# An antibody Fv against the flagellar regulator FlhD

The starting design is an antibody Fv that sits across a largely helical surface of FlhD, a flagellar transcriptional regulator from Burkholderia mallei. All structures and outcomes here are computed predictions, not laboratory measurements.

Target sequence: MSATSEMLAEINEVNLSYLLLAQRLLREDKAMGMFRMGISEELADVLVNLTLAQTVKLAASNQMLCRFRFDDHALLSSLADKGRSSAVSHAHSAILMAGQPVESLR

Starting design: VH: QVELVQSGAEVKKPGESLKISCKGSGYINFQYSIGWVRQAPGKGLEWMGEILIKYGVIEYSPSFQGQVTISADKSISTAYLQWSSLKASDTAMYYCARLDLLHLPLDYWGQGTLVTVSS VL: DIALTQPASVSGSPGQSITISCTGTSSDVEDLEYLSWYQQHPGKAPKLMIYEVSKRPSGVSNRFSGSKSGNTASLTISGLQAEDEADYYCSSGSDSLDYIVFGGGTKLTVL

This is the structural model for those sequences.
């Protein structure tokens, strides 16, 4: 198996772990699961109703299904700046807690 | 090379508990689950359920939901099928088999575990 | 909900071709896209012969072929041999279901 094939297999495994975690969170508490995953109710309803076979097929992609919830590179740079920890921690918490609306802001 | 090795035959009385095992080797766990198939004497094959060992995800056939417990120990790549109280009607051959969740065949089978429940 | 019906028995002579049918309900036609066939000799575990209707796994003779028409899948065995005498099961899974269904099985007798 080539190094490229191993990386694609790793992408598939991350995707599967991500989907299974999403389903588990949503089944435990839908509102909190949506908040932690940063997804709309429409997407949450689709994910929680996927069969295991459908979930595995979706995970078997050459692309990561999960993505950074931050689109702002300046904010990511500020999170890396340890000399300003209190402001960075506050901004980090607010952005992560609000990151769900990225798809549904409006 | 994929190999599924099951625990040995069991002779039990009604009301006793039982846990049988299926140890797998030589396969990637990402897309493959281990399924359990029952075959009563002289009868056909029946799907009982499956487990995706690495992730602990279990699915039961509607006919067997609440009737058996499927579990695993991922550290030794072993799936289990368990009864809390056996009935005479549980007398059957039990196979484990590897299910490819992308293509849905049972492509490798264990040798079977014969369970006999009689008074 | 998938239900699969097979004839109880089929017979043929050495060298002939025979066909074993597996019929699902009409509402489940697309679910037969994942239809598999298994051969089981007495006292042995089943062996996968065909998957996804017509695909042969490595090591299975090209005398075995599968096809589908409507809601009926078929396993065809050409050049029938004595060792082909066994029970044959179809099975189907579906992307929309979390379980597998088996047909009732067909006993093939080689006369």
């Amino acid at each position: 198996m080539s190094a490229t094939s191993e990386m694609l297999a790793e992408i598939n495994e991350v995707n599967l772990s991500y989907l299974l975690l999403a389903q588990r969170l949503l089944r435990e508490d839908k509102a909190m699961g949506m908040f932690r995953m940063g997804i709309s109710e429409e997407l949450a309803d689709v994910l929680v109703n996927l069969t295991l076979a459908q979930t595995v097929k979706l995970a078997a992609s050459n692309q990561m299904l999960c993505r950074f919830r931050f689109d702002d590179h300046a904010l990511l740079s500020s999170l890396a700046d340890k000399g300003r920890s209190s402001a960075v921690s506050h901004a980090h918490s607010a952005i992560l807690m609000a990151g769900q609306p990225v798809e549904s802001l409006r | 090379q994929v190999e599924l090795v099951q625990s040995g035959a069991e002779v039990k009385k009604p009301g006793e508990s039982l846990k049988i095992s299926c140890k797998g080797s030589g396969y990637i766990n990402f897309q493959y689950s281990i399924g359990w198939v029952r075959q009563a004497p002289g009868k056909g094959l029946e799907w009982m359920g499956e487990i995706l060992i690495k992730y602990g995800v279990i699915e039961y056939s509607p006919s067997f939901q609440g009737q058996v417990t499927i579990s695993a120990d991922k550290s030794i790549s072993t799936a289990y099928l368990q009864w809390s109280s056996l009935k005479a009607s549980d007398t059957a051959m039990y196979y484990c088999a590897r299910l490819d969740l992308l293509h849905l065949p049972l492509d490798y089978w264990g040798q079977g575990t014969l369970v006999t429940v009689s008074s | 909900d998938i239900a699969l019906t097979q004839p109880a028995s089929v017979s043929g002579s050495p060298g002939q071709s025979i066909t074993i049918s597996c019929t699902g309900t009409s509402s489940d036609v697309e679910d037969l896209e994942y239809l598999s066939w298994y051969q089981q000799h007495p006292g042995k575990a089943p062996k996968l012969m065909i998957y996804e209707v017509s695909k042969r796994p490595s090591g299975v003779s090209n005398r075995f072929s599968g096809s589908k028409s409507g809601n009926t899948a078929s396993l065809t065995i050409s050049g029938l041999q004595a060792e082909d005498e066994a029970d044959y099961y179809c099975s189907s899974g579906s992307d929309s279901l979390d379980y597998i269904v088996f047909g009732g099985g067909t006993k093939l007798t080689v006369l």

Numbering runs sequentially along each chain, and binder residues are marked VH or VL. VH F30 rests against target N12, E13, L16 and A60, while VH K54 forms a salt bridge with E13. VH Y55 covers target L16, S17 and L20, and VH V57 spans target L20 and L52. VH L101 and L102 lie along target L52, V56, K57 and A60. The VL contacts are more polar: Y34 and D95 engage target K57, and D98 hydrogen-bonds to the backbone of target L52.

## Trial 1

With Y to H at VH position 55, predicted binding improves slightly. Tyrosine touches target L16, S17 and L20, whereas histidine keeps only S17 and L20. A smaller, polar ring may sit comfortably beside the serine, but no new contact explains the gain. This design becomes the reference, the best so far, on which subsequent mutations are made.

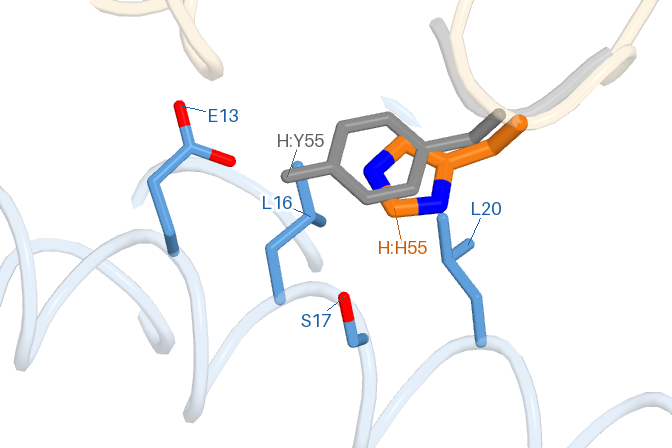
Y to H at VH position 55, with the old side chain in gray, the new in orange, and target E13, L16, S17 and L20 in blue. Dashes in these pictures mark polar contacts in a single prediction; the text goes by what most predictions agree on, which may be fewer bonds.

## Trial 2

The design with V to M at VH position 57 and Y to E at VL position 34 is predicted to underperform the reference. Methionine keeps target L20 but loses L52. Glutamate trades packing against target K57 for a salt bridge, while the backbone hydrogen bond from VH L102 to that lysine disappears. The added charge pair apparently does not offset the other changes, and both mutations are discarded.

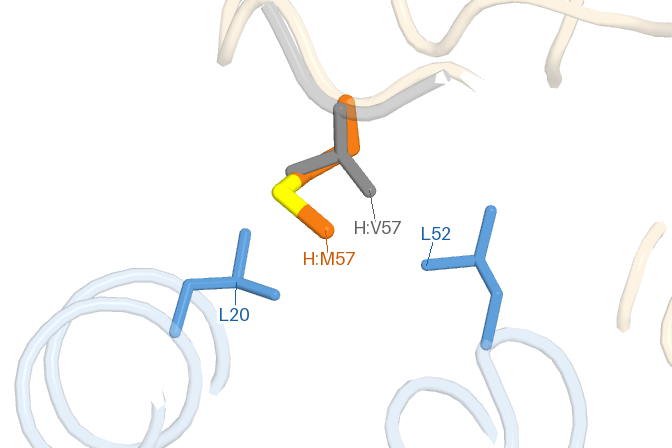
V to M at VH position 57, beside target L20 and L52.

## Trial 3

With I to R at VH position 28, affinity is expected to stay put. Isoleucine has no steady partner, while arginine forms a salt bridge with target E6 and leans on A9. Elsewhere, packing on target L52 and K57 thins. Surface salt bridges often yield little because both charges must shed water, which may apply here. The reference stands.

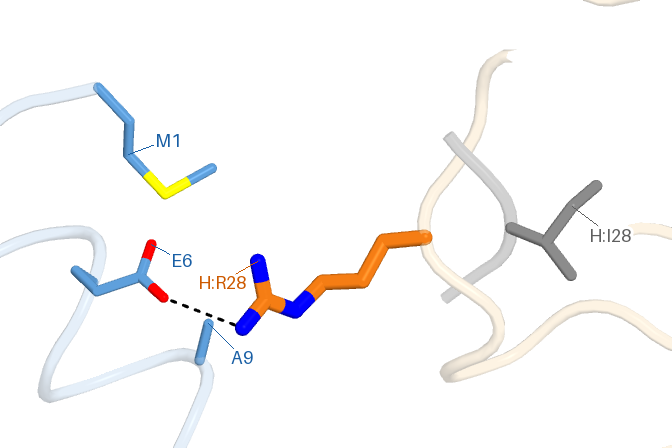
I to R at VH position 28, with target M1, E6 and A9.

## Trial 4

Together, F to Y at VH position 30 and H to W at VH position 55 leave predicted binding about as tight as before. Tyrosine hydrogen-bonds to target N12 but gives up L16, V56 and A60. Tryptophan spreads over target E13, L16 and L20 and hydrogen-bonds to S17. Gains and losses may cancel, and neither mutation is kept.

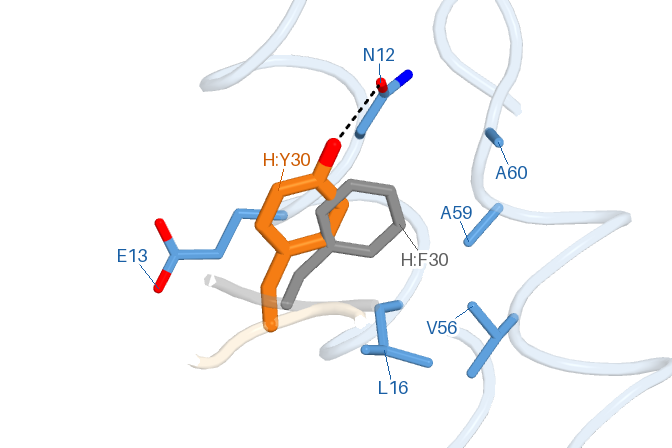
F to Y at VH position 30, among target N12, E13, L16, V56, A59 and A60.

## Trial 5

With F to I at VH position 30 and L to T at VH position 102, predicted binding worsens. Isoleucine retains target N12, E13 and L16 but does not reach V56 or A60. Threonine preserves the backbone hydrogen bond to target K57 but none of the leucine's packing. Both withdraw nonpolar surface from target V56 and A60, a plausible shared cause. The pair is dropped.

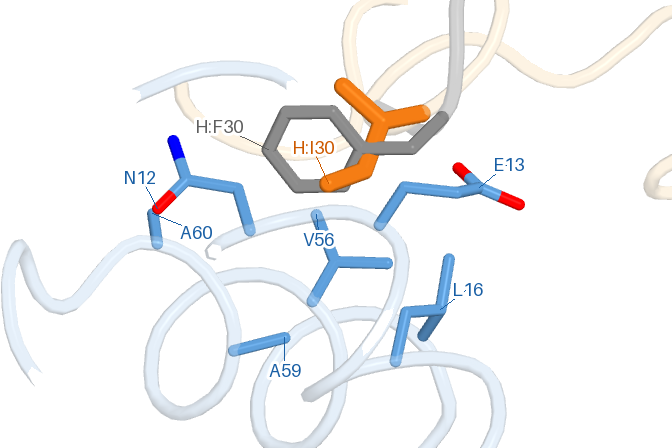
F to I at VH position 30, among target N12, E13, L16, V56, A59 and A60.

## Trial 6

The VH combination of F to L at position 30, V to M at position 57 and L to F at position 104 is predicted to fall short of the reference, which stands. The new phenylalanine meets target A53, but the leucine touches only target E13, and the methionine again misses target L52. Thinner hydrophobic coverage may outweigh the gain, though no single mutation can be blamed.

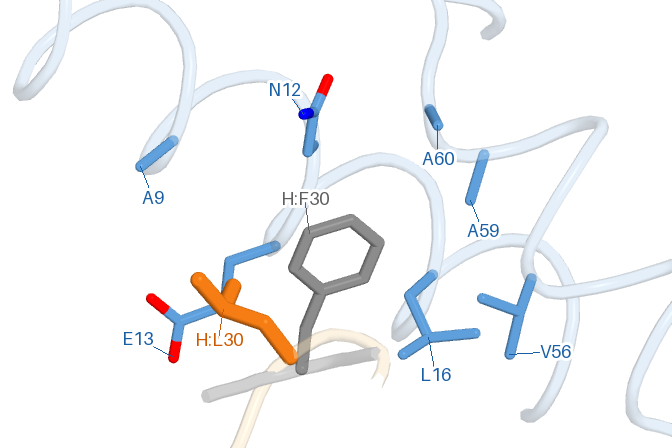
F to L at VH position 30, with target residues including N12, E13, L16 and V56.

## Trial 7

Given G to A at position 93, S to N at position 96 and L to T at position 97, all in VL, affinity is expected to change little. Serine only grazes target T51 and Q54, whereas the longer asparagine hydrogen-bonds to Q54. VL position 93 remains out of contact, and 97 still just brushes target T51. The set is not adopted.

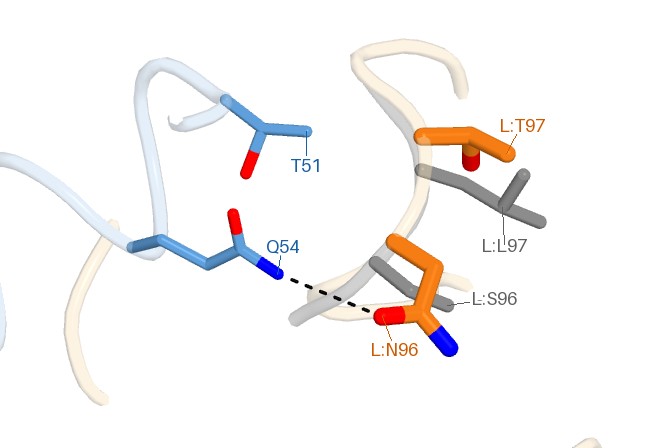
S to N at VL position 96 and L to T at VL position 97, near target T51 and Q54.

## Trial 8

Pairing I to R at VH position 28 with S to N at VL position 96 is predicted to tighten binding. Asparagine again hydrogen-bonds to target Q54, an amide well matched to its own. Arginine now only skims target M1 and E13, without its earlier salt bridge. Neither mutation brought a gain in its previous setting, so the benefit may depend on context. Both enter the reference.

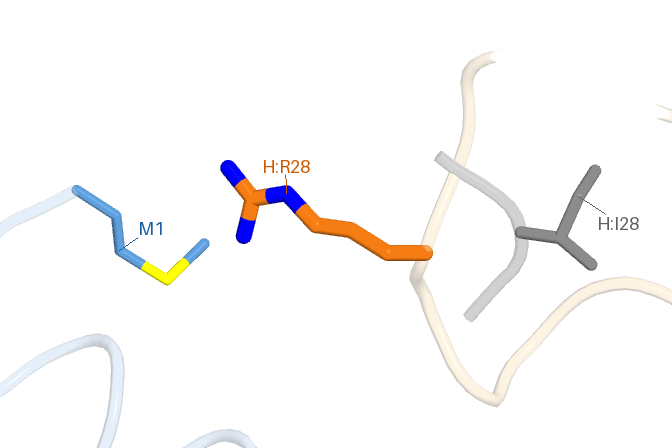
I to R at VH position 28, near target M1.

## Trial 9

With D to E at VL position 95, predicted binding holds. Glutamate keeps the salt bridge to target K57 and the backbone hydrogen bonds to T51 and Q54, although the lysine loses its hydrogen bonds with VH L102 and VL Y34. Either acid seems able to serve here. The reference retains aspartate.

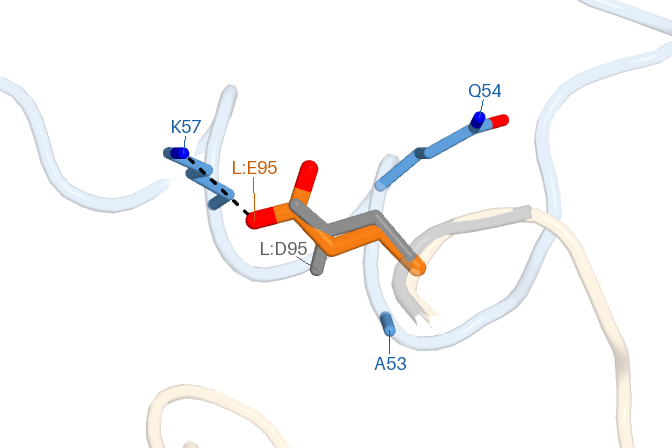
D to E at VL position 95, with target A53, Q54 and K57.

## Trial 10

The design with L to E at VH position 101 is predicted to trail the reference by a wide margin and is discarded. Leucine lies against target L52 and V56. With glutamate, the binder cannot be placed reliably, so its new contacts are unknown. The likely cost is burying a charge against hydrocarbon side chains that cannot replace the water around it.

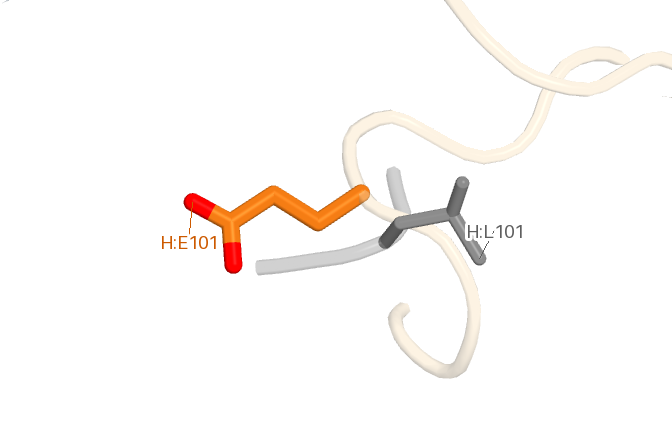
L to E at VH position 101, with the old binder superimposed on the new pose.

## Trial 11

After N to S at VH position 29, affinity is expected to remain about level. Asparagine has no stable contact, and serine scarcely reaches target E13. A backbone hydrogen bond appears between VH F30 and target E13, while that between VH L102 and target K57 is lost. The position looks peripheral, and the reference is unchanged.

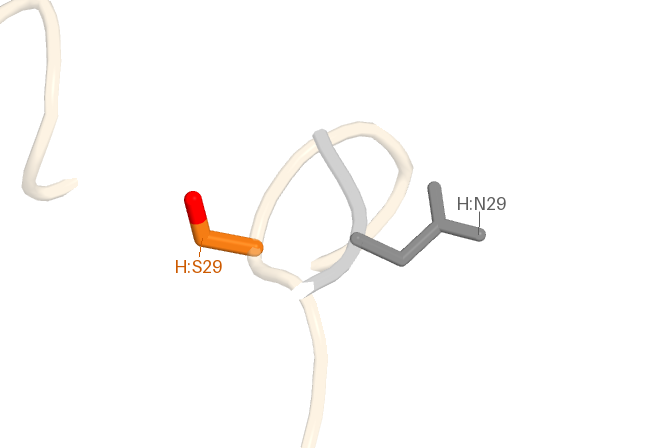
N to S at VH position 29.

## Trial 12

Combining L to D at VH position 102 with D to V at VL position 98 leaves predicted binding far weaker. In the reference, the leucine covers target V56 and K57, and the aspartate hydrogen-bonds to the backbone of target L52. The mutant has no dependable placement. Charging a nonpolar contact and removing a hydrogen-bond acceptor could each be costly, and both mutations are dropped.

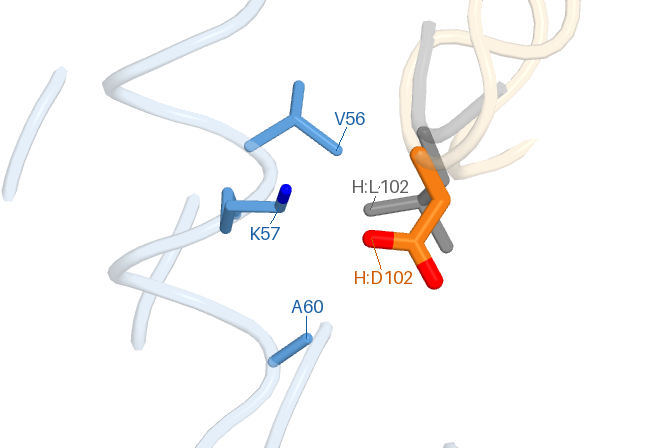
L to D at VH position 102, with target V56, K57 and A60.

## Trial 13

With F to R at VH position 30, predicted binding worsens sharply. Phenylalanine bridges two helical stretches of the target, touching N12, E13 and L16 on one and V56, A59 and A60 on the other. Arginine yields no trustworthy binding geometry. Despite the nearby target E13, this mostly nonpolar site appears to suit a ring much better than a flexible cation. Phenylalanine stays.

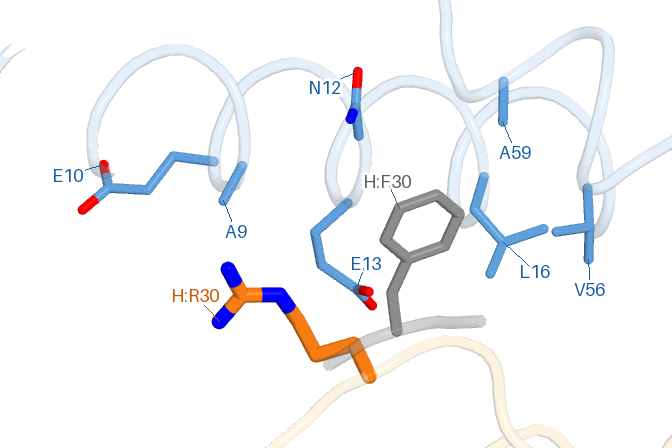
F to R at VH position 30, with target residues including N12, E13, L16 and V56.

## Trial 14

The set of Q to L at VH position 31, H to Y at VH position 55 and D to N at VL position 98 is predicted to underperform the reference. Contacts at the mutated sites hardly change. However, VH F30 loses target L16 and A60, and VL D95 loses its salt bridge to target K57, so the cost may be indirect. None is carried forward.

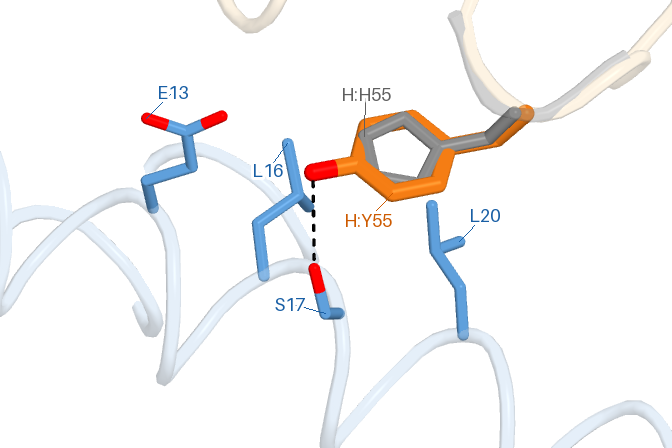
H to Y at VH position 55, with target E13, L16, S17 and L20.

## Trial 15

With R to L at VH position 28, P to A at VH position 105 and L to T at VL position 97, affinity is expected to stay put. The arginine's faint contact with target M1 and E13 vanishes, VH position 105 still has no steady partner, and VL position 97 still grazes target T51. These marginal sites seem tolerant. The reference stands.

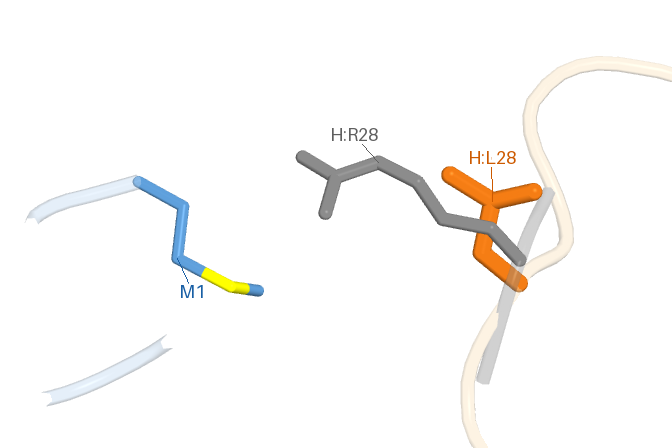
R to L at VH position 28, near target M1.

## Trial 16

Together, N to S at VH position 29, Q to P at VH position 31 and D to E at VL position 95 are predicted to tighten binding. Serine just brushes target E13, and proline, like glutamine, just brushes target V56. Glutamate keeps its bonds to target T51 and K57 but loses that to Q54.

These contacts do not explain the gain. The serine and glutamate were each neutral alone, which points to the proline or the combination. Proline restricts the backbone and might steady the loop carrying VH F30. All three enter the reference.

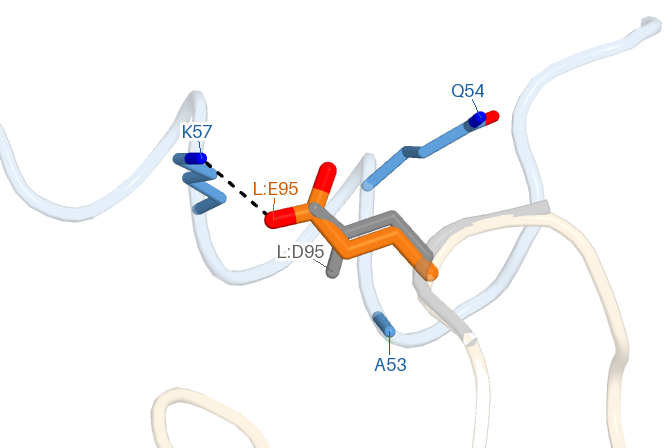
D to E at VL position 95, with target A53, Q54 and K57.

## Trial 17

The design with L to F at VH position 102 and N to T at VL position 96 is predicted to fall far below the reference. The binder shifts: the new ring leaves target K57 for N12, L16, V56, A59 and A60, while VH F30 loses N12 and V56. The two rings appear to compete for one site. Threonine also forfeits the hydrogen bond to target Q54, so the cost may be shared. Neither is kept.

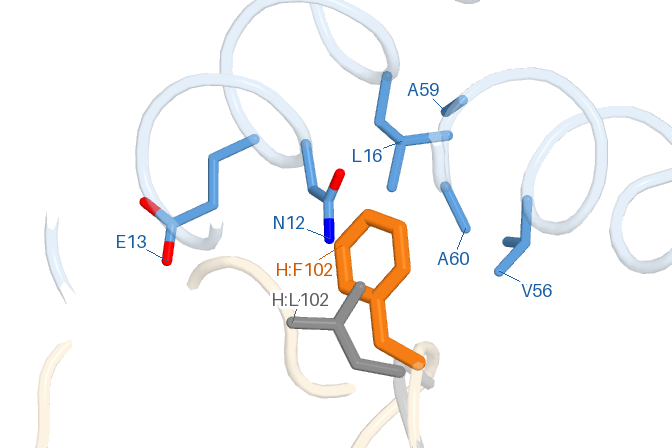
L to F at VH position 102, with the old binder superimposed on the new pose, near target N12, E13, L16, V56, A59 and A60.

## Trial 18

After L to T at VL position 97, affinity is expected to be about the same. Both side chains make only glancing contact with target T51, so size and polarity seem to matter little here. The reference keeps leucine.

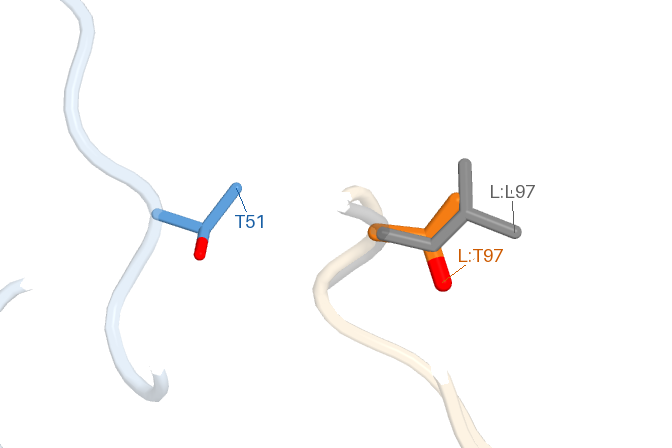
L to T at VL position 97, beside target T51.

## Trial 19

With H to K at VH position 103 and E to R at VL position 30, affinity is expected to decrease. Neither site has a steady target contact before or after, yet VH R28 loses target A9 and VH H55 no longer rests on target S17. Added positive charge may disturb the loops or repel target K57, but the contacts do not settle the cause. The pair is discarded.

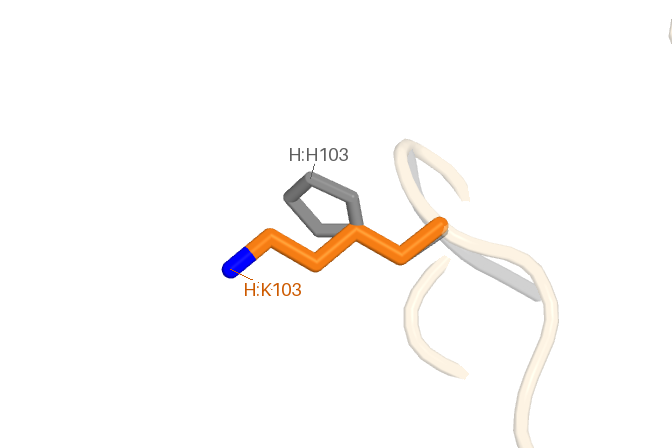
H to K at VH position 103.

## The final design

The best design overall comes from trial 16. It carries VH R28, S29, P31 and H55 with VL E95 and N96. It is predicted to be far better than the start, although confidence in its modelled interface is only moderate.

Final sequence: VH: QVELVQSGAEVKKPGESLKISCKGSGYRSFPYSIGWVRQAPGKGLEWMGEILIKHGVIEYSPSFQGQVTISADKSISTAYLQWSSLKASDTAMYYCARLDLLHLPLDYWGQGTLVTVSS VL: DIALTQPASVSGSPGQSITISCTGTSSDVEDLEYLSWYQQHPGKAPKLMIYEVSKRPSGVSNRFSGSKSGNTASLTISGLQAEDEADYYCSSGSENLDYIVFGGGTKLTVL

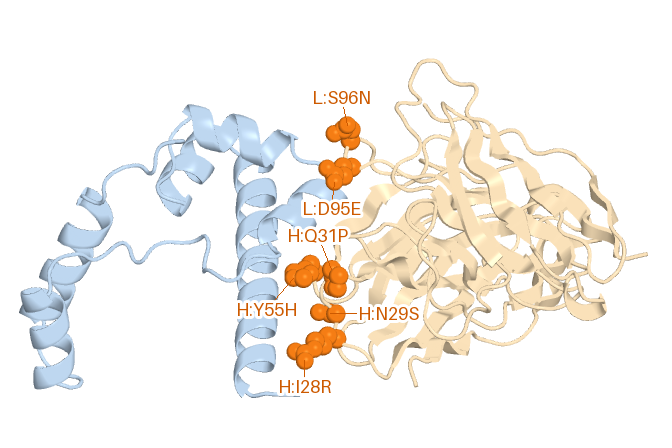
The final complex, with the target in pale blue, the binder in pale orange and side chains that differ from the start as orange spheres.

## What FlhD wants from a binder

The predictions favor a hydrophobic center: an aromatic ring at VH position 30, spanning target L16 and V56, and leucines at VH positions 101 and 102 over target L52, V56 and A60. Beside it, they favor a ring at VH position 55 against target S17 and L20, with histidine slightly ahead of tyrosine, and the retention of valine at VH position 57.

Around this center, the favored design pairs polar groups: VH K54 with target E13, an acid at VL position 95 with target K57, VL N96 with target Q54, and VL D98 with the backbone of target L52. Proline at VH position 31 accompanies a gain, while VH positions 28 and 29 and VL position 97 tolerate the alternatives tried.

The clearest things to avoid are charges in the center, as with arginine at VH position 30 or glutamate at 101. Evidence from combined mutations also argues against polar or bulkier residues at VH position 102, and against adding positive charge at VH position 103 and VL position 30 together. An extra salt bridge or hydrogen bond does not by itself ensure tighter predicted binding, and the favored designs all keep the hydrophobic center in place.